Interviewer: How does a small protein fit a site that mixes greasy side chains, charged groups and bare backbone? The target is a putative acetyltransferase from Lachnospiraceae, with this sequence: MDGKAVRPFQAGDLDAVMEIWLSANLQAHSFIPEEYWRENAREVRRLLPEAAVYVREEDGVPVGFIGLQGNYIAGLFVRPDRQSCGIGGELLQFAREQNSCLCLSVYKKNERALDFYLRQGFRIKAWRTDENTGEQEVSMSWRGER

The starting design is a 68-residue minibinder: SEPESVQQAFKEFGEVLDRIEELVNKLESGKAGGLSEAELREQLRENDKEYRRLADIKRKNGFLMLAI

Structure prediction before any mutation:
Amino acid sequence: MDGKAVRPFQAGDLDAVMEIWLSANLQAHSFIPEEYWRENAREVRRLLPEAAVYVREEDGVPVGFIGLQGNYIAGLFVRPDRQSCGIGGELLQFAREQNSCLCLSVYKKNERALDFYLRQGFRIKAWRTDENTGEQEVSMSWRGER
Amino acid sequence: SEPESVQQAFKEFGEVLDRIEELVNKLESGKAGGLSEAELREQLRENDKEYRRLADIKRKNGFLMLAI
Repeated sequence: MDGKAVRPFQAGDLDAVMEIWLSANLQAHSFIPEEYWRENAREVRRLLPEAAVYVREEDGVPVGFIGLQGNYIAGLFVRPDRQSCGIGGELLQFAREQNSCLCLSVYKKNERALDFYLRQGFRIKAWRTDENTGEQEVSMSWRGER
Repeated sequence: SEPESVQQAFKEFGEVLDRIEELVNKLESGKAGGLSEAELREQLRENDKEYRRLADIKRKNGFLMLAI
């Protein structure tokens, strides 16, 4: 009704989604060298259309997106200037409507994301060191009922 | 490394997380439900190995990181 909607990814979104992907990762993951994200952007651009991607838009302009591979949240990103406005919660709620359980991994040092998922009812289940970055990441899951 | 086998690995990732939590809860509560502490720890070690194997598959086939 109000030009704000979560909808399936469309090919025309790719540039905007990649800008969100890069800017959000650079903002949230300053403890990882910037070149790591820039070097991976080409591969992410190639892979992203193959995932189940949903975009949150405002009047046709993407402001956030979620990527799913089965019940694994491969990514959830909000444009840095639109964060803390409930958009992440909207995208996550869309995923919960499609899945009875969800799981993800998040770098331990990304405290904002970790706190967000804890508040959303995710629980930490395991830890590992990410070989690509040397950073500790935690794996979390959520189950809708039971 | 077919797409279906990768998709299955992502599904199994959540399942192994649940099993690890169950085993940890049993160890922490002291209510092993018919298993010795040694048996629970062995099961936890086996599931941790499976978690790490699945996490490597996820890493090799994942393309997004979380930023909220």

Designer: It has to cover nonpolar surface while finding partners for the polar groups it buries, using two helices and a C-terminal tail. All structures and outcomes here come from computation, with nothing measured experimentally.

Interviewer: What does F63Q do in the binder's tail?

Designer: It ranks far worse than the start. Phe63 rests against the target's Val44, Leu47, Leu48 and Ala51, while the glutamine variant cannot be placed reliably. A polar amide is probably a poor match for that hydrocarbon patch.

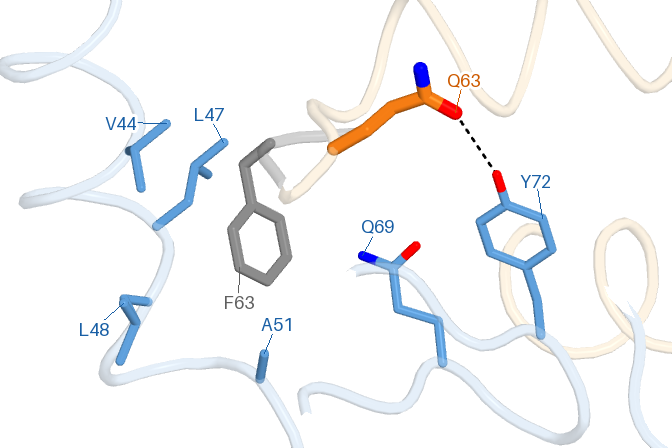
F63Q, with the old side chain gray, the new one orange and target residues blue, including Val44, Leu47, Leu48 and Ala51. In every panel, a dashed line is a polar contact in that particular model; some don't hold up in repeat predictions, and the text doesn't count them.

Interviewer: And A67M, farther along the tail?

Designer: It comes out behind in the prediction. Ala67 only grazes the target's Leu76 and Asn110, and with methionine the binding arrangement is uncertain. There may be too little room for a long side chain.

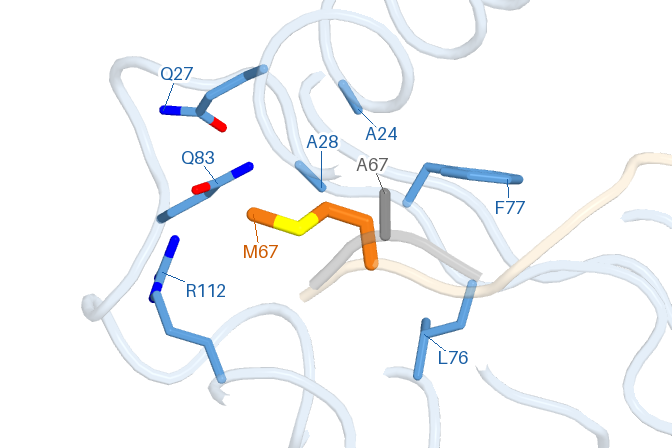
A67M near target residues Leu76, Phe77 and Arg112.

Interviewer: What about I68L at the tip?

Designer: It ranks about the same, so isoleucine stays. Ile68 lies against the target's Gly88 and Phe116, whereas leucine brushes Leu76 and Ala113. Binder Leu66 gains contact with target Ser105, and binder Asn61 loses a backbone hydrogen bond to target Gln69, changes that may offset each other.

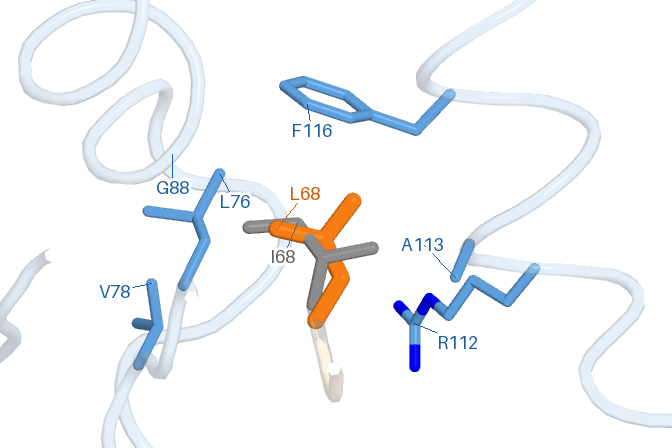
I68L among target residues Leu76, Gly88, Ala113 and Phe116.

Interviewer: How does Y51L fare in the second helix?

Designer: It is predicted to bind worse. Tyr51 covers the target's Ala126, Trp127, Arg128 and Ser139, hydrogen-bonding to that serine. The leucine variant has no dependable placement, plausibly because it lacks both the broad ring and the hydroxyl.

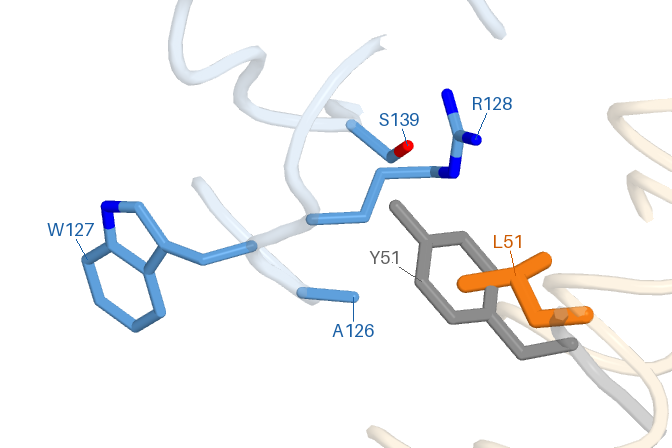
Y51L beside target residues Ala126, Trp127, Arg128 and Ser139.

Interviewer: And L17F in the first helix?

Designer: That mutation is far inferior by the score. Leu17 fits against the target's Lys125 and Ser139, and phenylalanine leaves the complex poorly defined. Both are hydrophobic, so the ring's size or shape is the likely trouble.

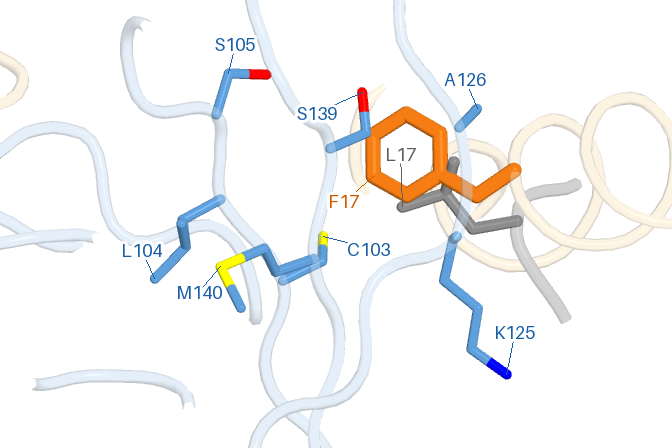
L17F near target residues Cys103, Lys125 and Ser139.

Interviewer: What happens with I20V, a turn along?

Designer: It ranks worse. Ile20 makes only glancing contact with target Lys125, yet the valine variant has no trustworthy placement. The contacts don't explain this result.

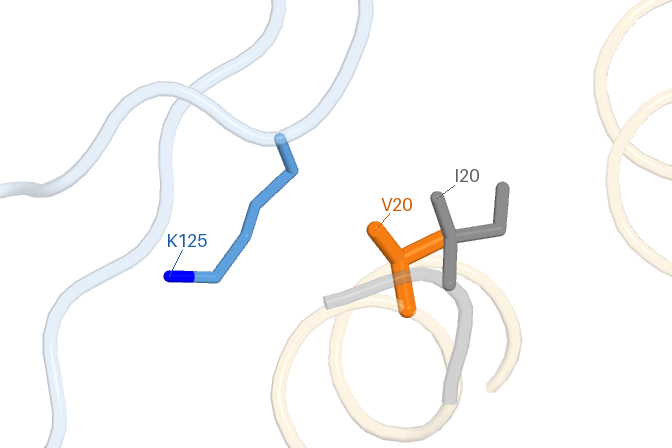
I20V beside target residue Lys125.

Interviewer: Back at the tip, what does I68N do?

Designer: It falls far behind in the prediction. No reliable arrangement replaces isoleucine's contacts with target Gly88 and Phe116. Since leucine is tolerated, this position seems to need nonpolar character more than one exact shape.

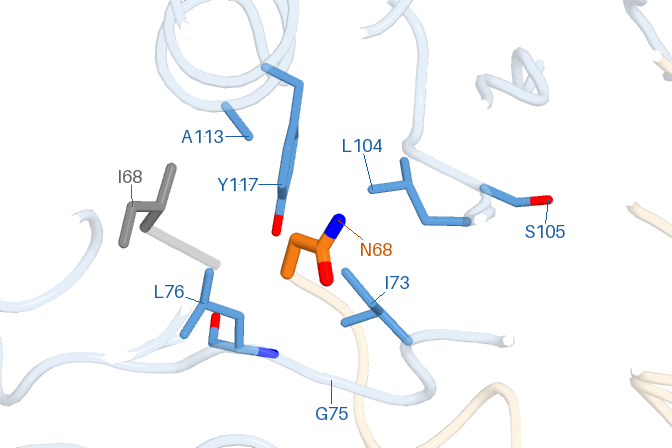
I68N laid onto the earlier design's pose, near target residues Leu76, Ala113 and Tyr117.

Interviewer: And L66A, also in the tail?

Designer: It ranks better than the start and becomes the running best. Leu66 skims several target residues, including Gly75, Leu76, Phe77 and Tyr117, while alanine settles against Tyr117. The smaller side chain may let the tail seat more comfortably.

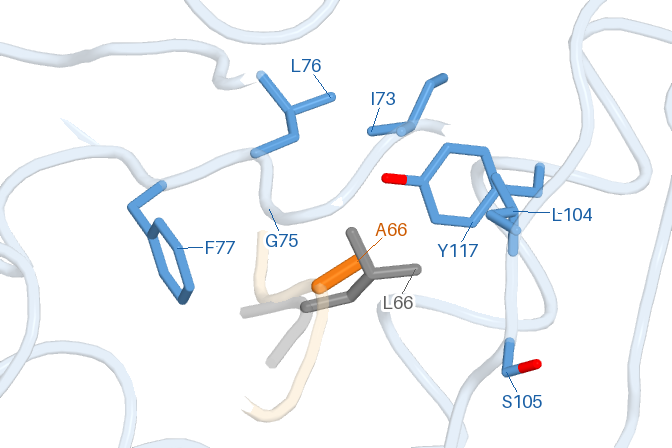
L66A among target residues Gly75, Leu76, Phe77 and Tyr117.

Interviewer: With Ala66 carried forward, what about Y51K?

Designer: It is predicted to bind far worse. The model cannot place this variant with confidence. Lysine gives up the ring that covers the target's strands, and its positive charge may be unwelcome beside target Arg128.

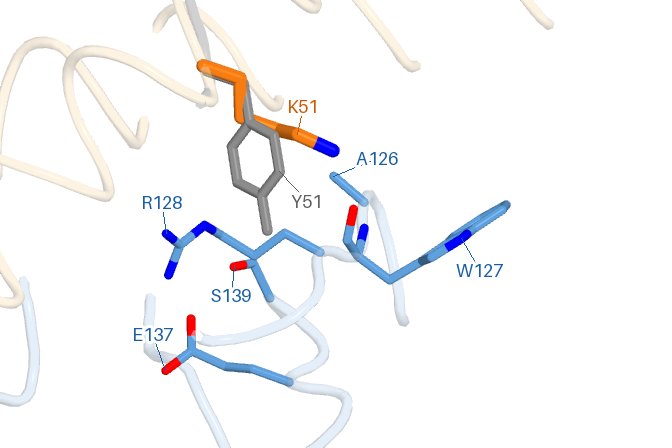
Y51K laid onto the earlier design's pose, near target residues Trp127, Arg128 and Ser139.

Interviewer: How does F10K do in the first helix?

Designer: It ranks far worse. Phe10 leans on the target's Gln69 and Tyr72, and the lysine variant's position is unresolved. A flexible, charged chain presumably cannot replace an aromatic face there.

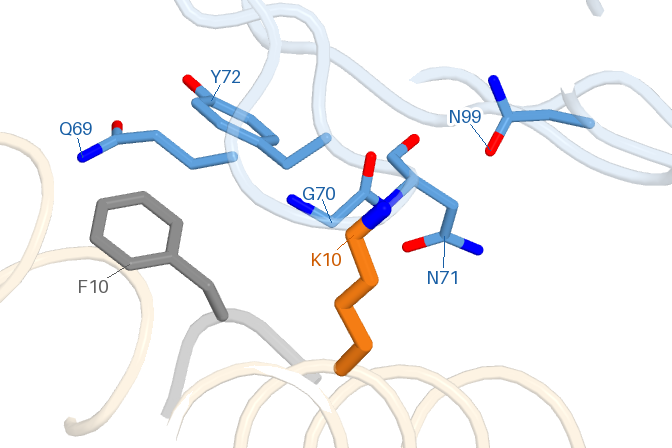
F10K laid onto the earlier design's pose, near target residues Gln69 and Tyr72.

Interviewer: The next step pairs E2L, near the N-terminus, with R52N in the second helix. What happens?

Designer: The pair comes out ahead in the prediction, and both are kept. Glu2 hydrogen-bonds to target Gln69, while leucine lightly touches that residue and Glu50. Arg52 only brushes target Trp127 and Arg128, whereas asparagine hydrogen-bonds to Arg128. Binder Ser1 also gains a backbone hydrogen bond to target Glu50, and binder Met65 meets target Ser105. Removing a positive charge near Arg128 could help, but neither mutation can be credited alone.

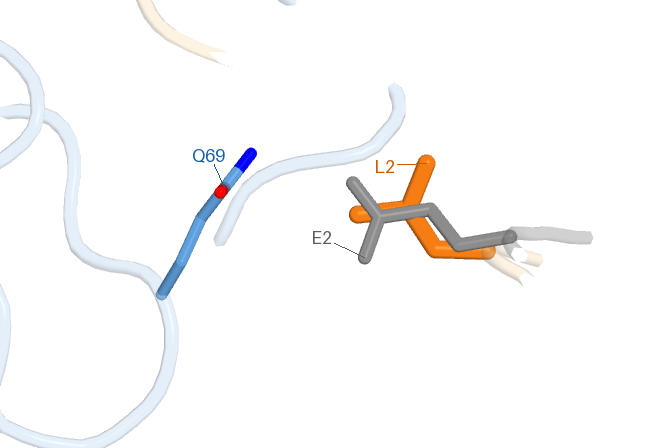
E2L beside target residue Gln69.

Interviewer: What about D48Q in the second helix?

Designer: It is superior by the score and joins the running best. Asp48 has no lasting contact with the target, but glutamine hydrogen-bonds to the backbone of target Trp127, probably thanks to its longer reach and its amide. Binder Lys58 also gains a salt bridge to target Glu137.

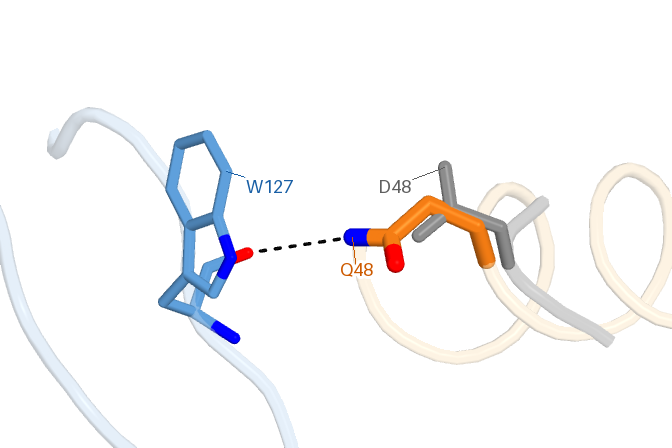
D48Q beside target residue Trp127.

Interviewer: And changing that lysine, with K58V?

Designer: The variant is predicted to bind better, so valine is carried forward. It keeps lysine's packing against target Tyr72 but gives up the salt bridge and the hydrogen bonds to Tyr72 and Ser105. Binder Asn52 loses its bond to target Arg128 too. Meanwhile, binder Phe63 gains contact with target Phe77 and a backbone-to-backbone hydrogen bond with Ala74. A better-seated tail may outweigh the lost polar contacts.

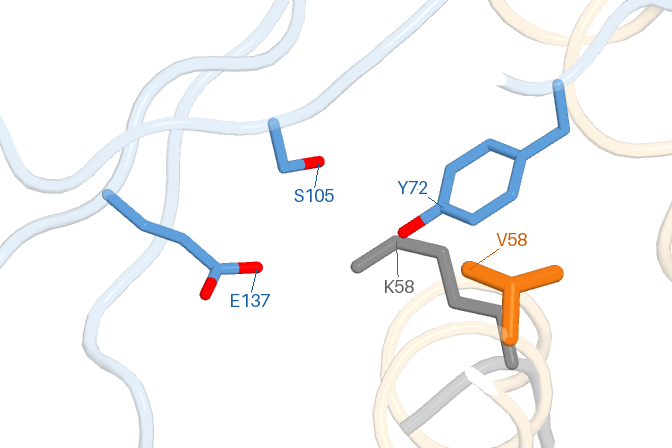
K58V with target residues Tyr72, Ser105 and Glu137.

Interviewer: How does Y51T compare with that design?

Designer: It ranks far worse. Threonine touches only target Ala126, losing tyrosine's contacts with Trp127, Arg128 and Ser139, so it appears too short to span these strands. The tail gains some contacts, but binder Asp56 also comes near the like-charged target Glu131.

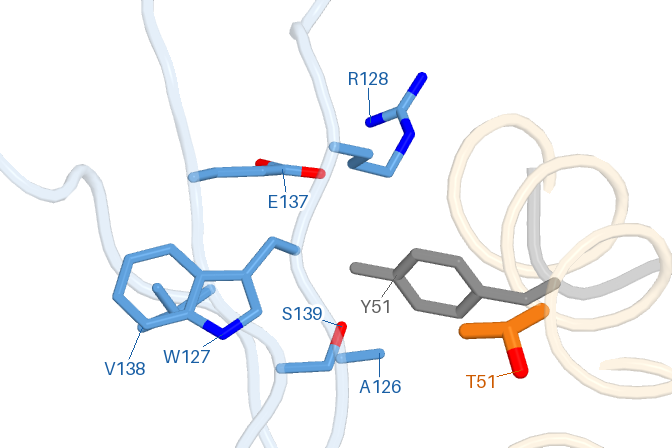
Y51T near target residues Ala126, Trp127, Arg128 and Ser139.

Interviewer: What does M65F do in the tail?

Designer: It comes out about level in the prediction, and methionine stays. Met65 lies against the target's Ser105 and Val106, while phenylalanine meets Phe77 instead, apparently an even trade.

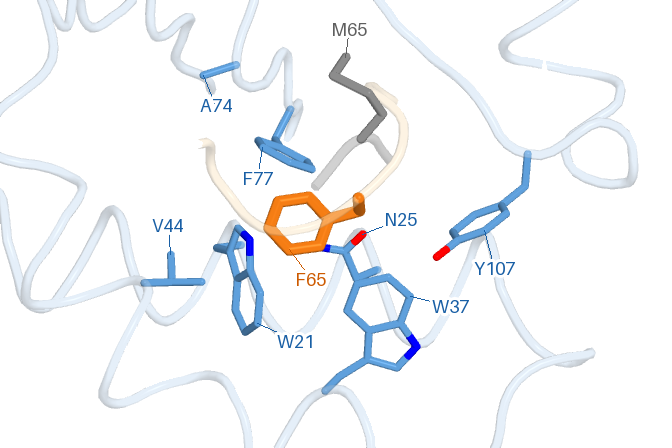
M65F with the old binder laid onto the new pose, near target residues Trp21, Ala74 and Phe77.

Interviewer: And M65L?

Designer: The ranking is again essentially unchanged, so it is not kept. Leucine retains the contact with target Ser105, though not Val106. This position seems to accept several hydrophobic shapes.

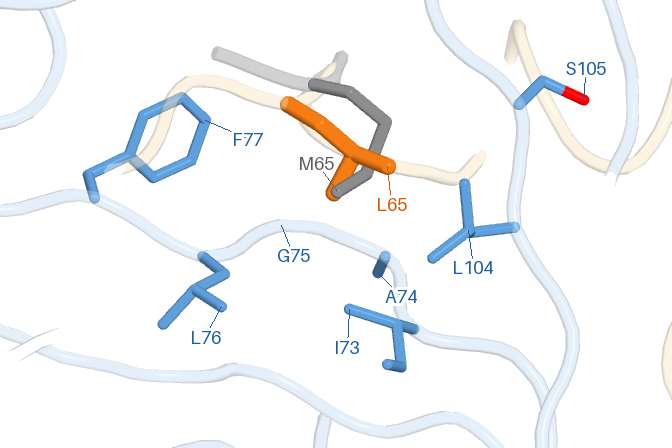
M65L near target residues Phe77, Leu104 and Ser105.

Interviewer: What about F13A in the first helix?

Designer: It is far inferior by the score. Phe13 spans the target's Tyr72, Cys103 and Ser139, while alanine makes no consistent contact. Binder Tyr51 also loses its packing against target Trp127 and Arg128, and binder Arg59 shifts from target Asp130 to Glu137. The ring may therefore help position the neighbouring helix as well.

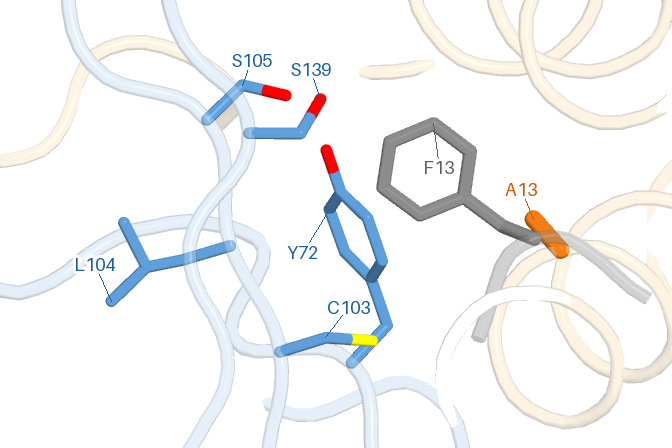
F13A with target residues Tyr72, Cys103 and Ser139.

Interviewer: And S1K at the N-terminus?

Designer: It ranks about the same, and serine stays. Either residue makes a backbone hydrogen bond to target Glu50, which may be why the side chain matters little.

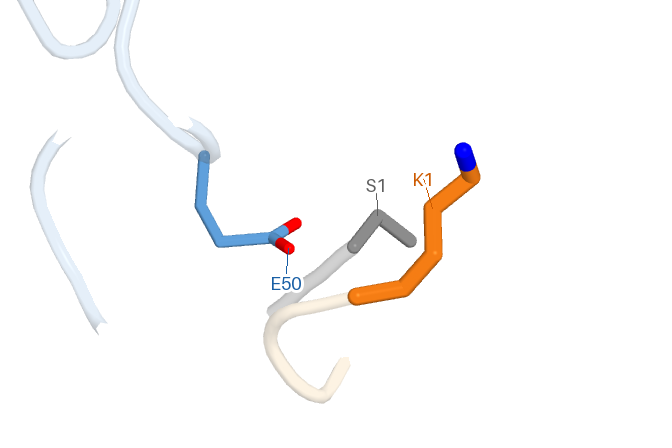
S1K beside target residue Glu50.

Interviewer: Which design ranks best overall?

Designer: The one carrying E2L, D48Q, R52N, K58V and L66A. It ranks far better than the start, and its interface is predicted with confidence. Its sequence is: SLPESVQQAFKEFGEVLDRIEELVNKLESGKAGGLSEAELREQLRENQKEYNRLADIVRKNGFLMAAI

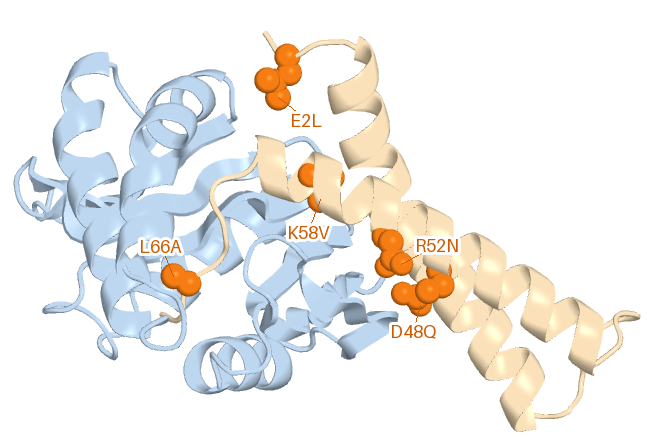
The whole final complex, with the target pale blue, the binder pale orange and side chains that differ from the start as orange spheres.

Interviewer: So what does this target want from a binder?

Designer: The predictions favor aromatic rings at binder positions 10 and 13, against target Tyr72, with leucine at 17 and tyrosine at 51 over the strands around target Ser139. In the tail, they favor phenylalanine at 63 for the hydrophobic patch, small alanines at 66 and 67, and isoleucine or leucine at 68. Position 65 takes methionine, leucine or phenylalanine.

Around that core, they favor valine at 58, isoleucine at 20 and a glutamine at 48 that reaches the target's backbone. The binder's Asp18, Glu21, Asp56 and Arg59 form modelled salt bridges, though no step tests them. The changes to avoid are polar or charged replacements at 10, 63 and 68, loss of the ring at 13 or 51, and extra bulk at 17 or 67.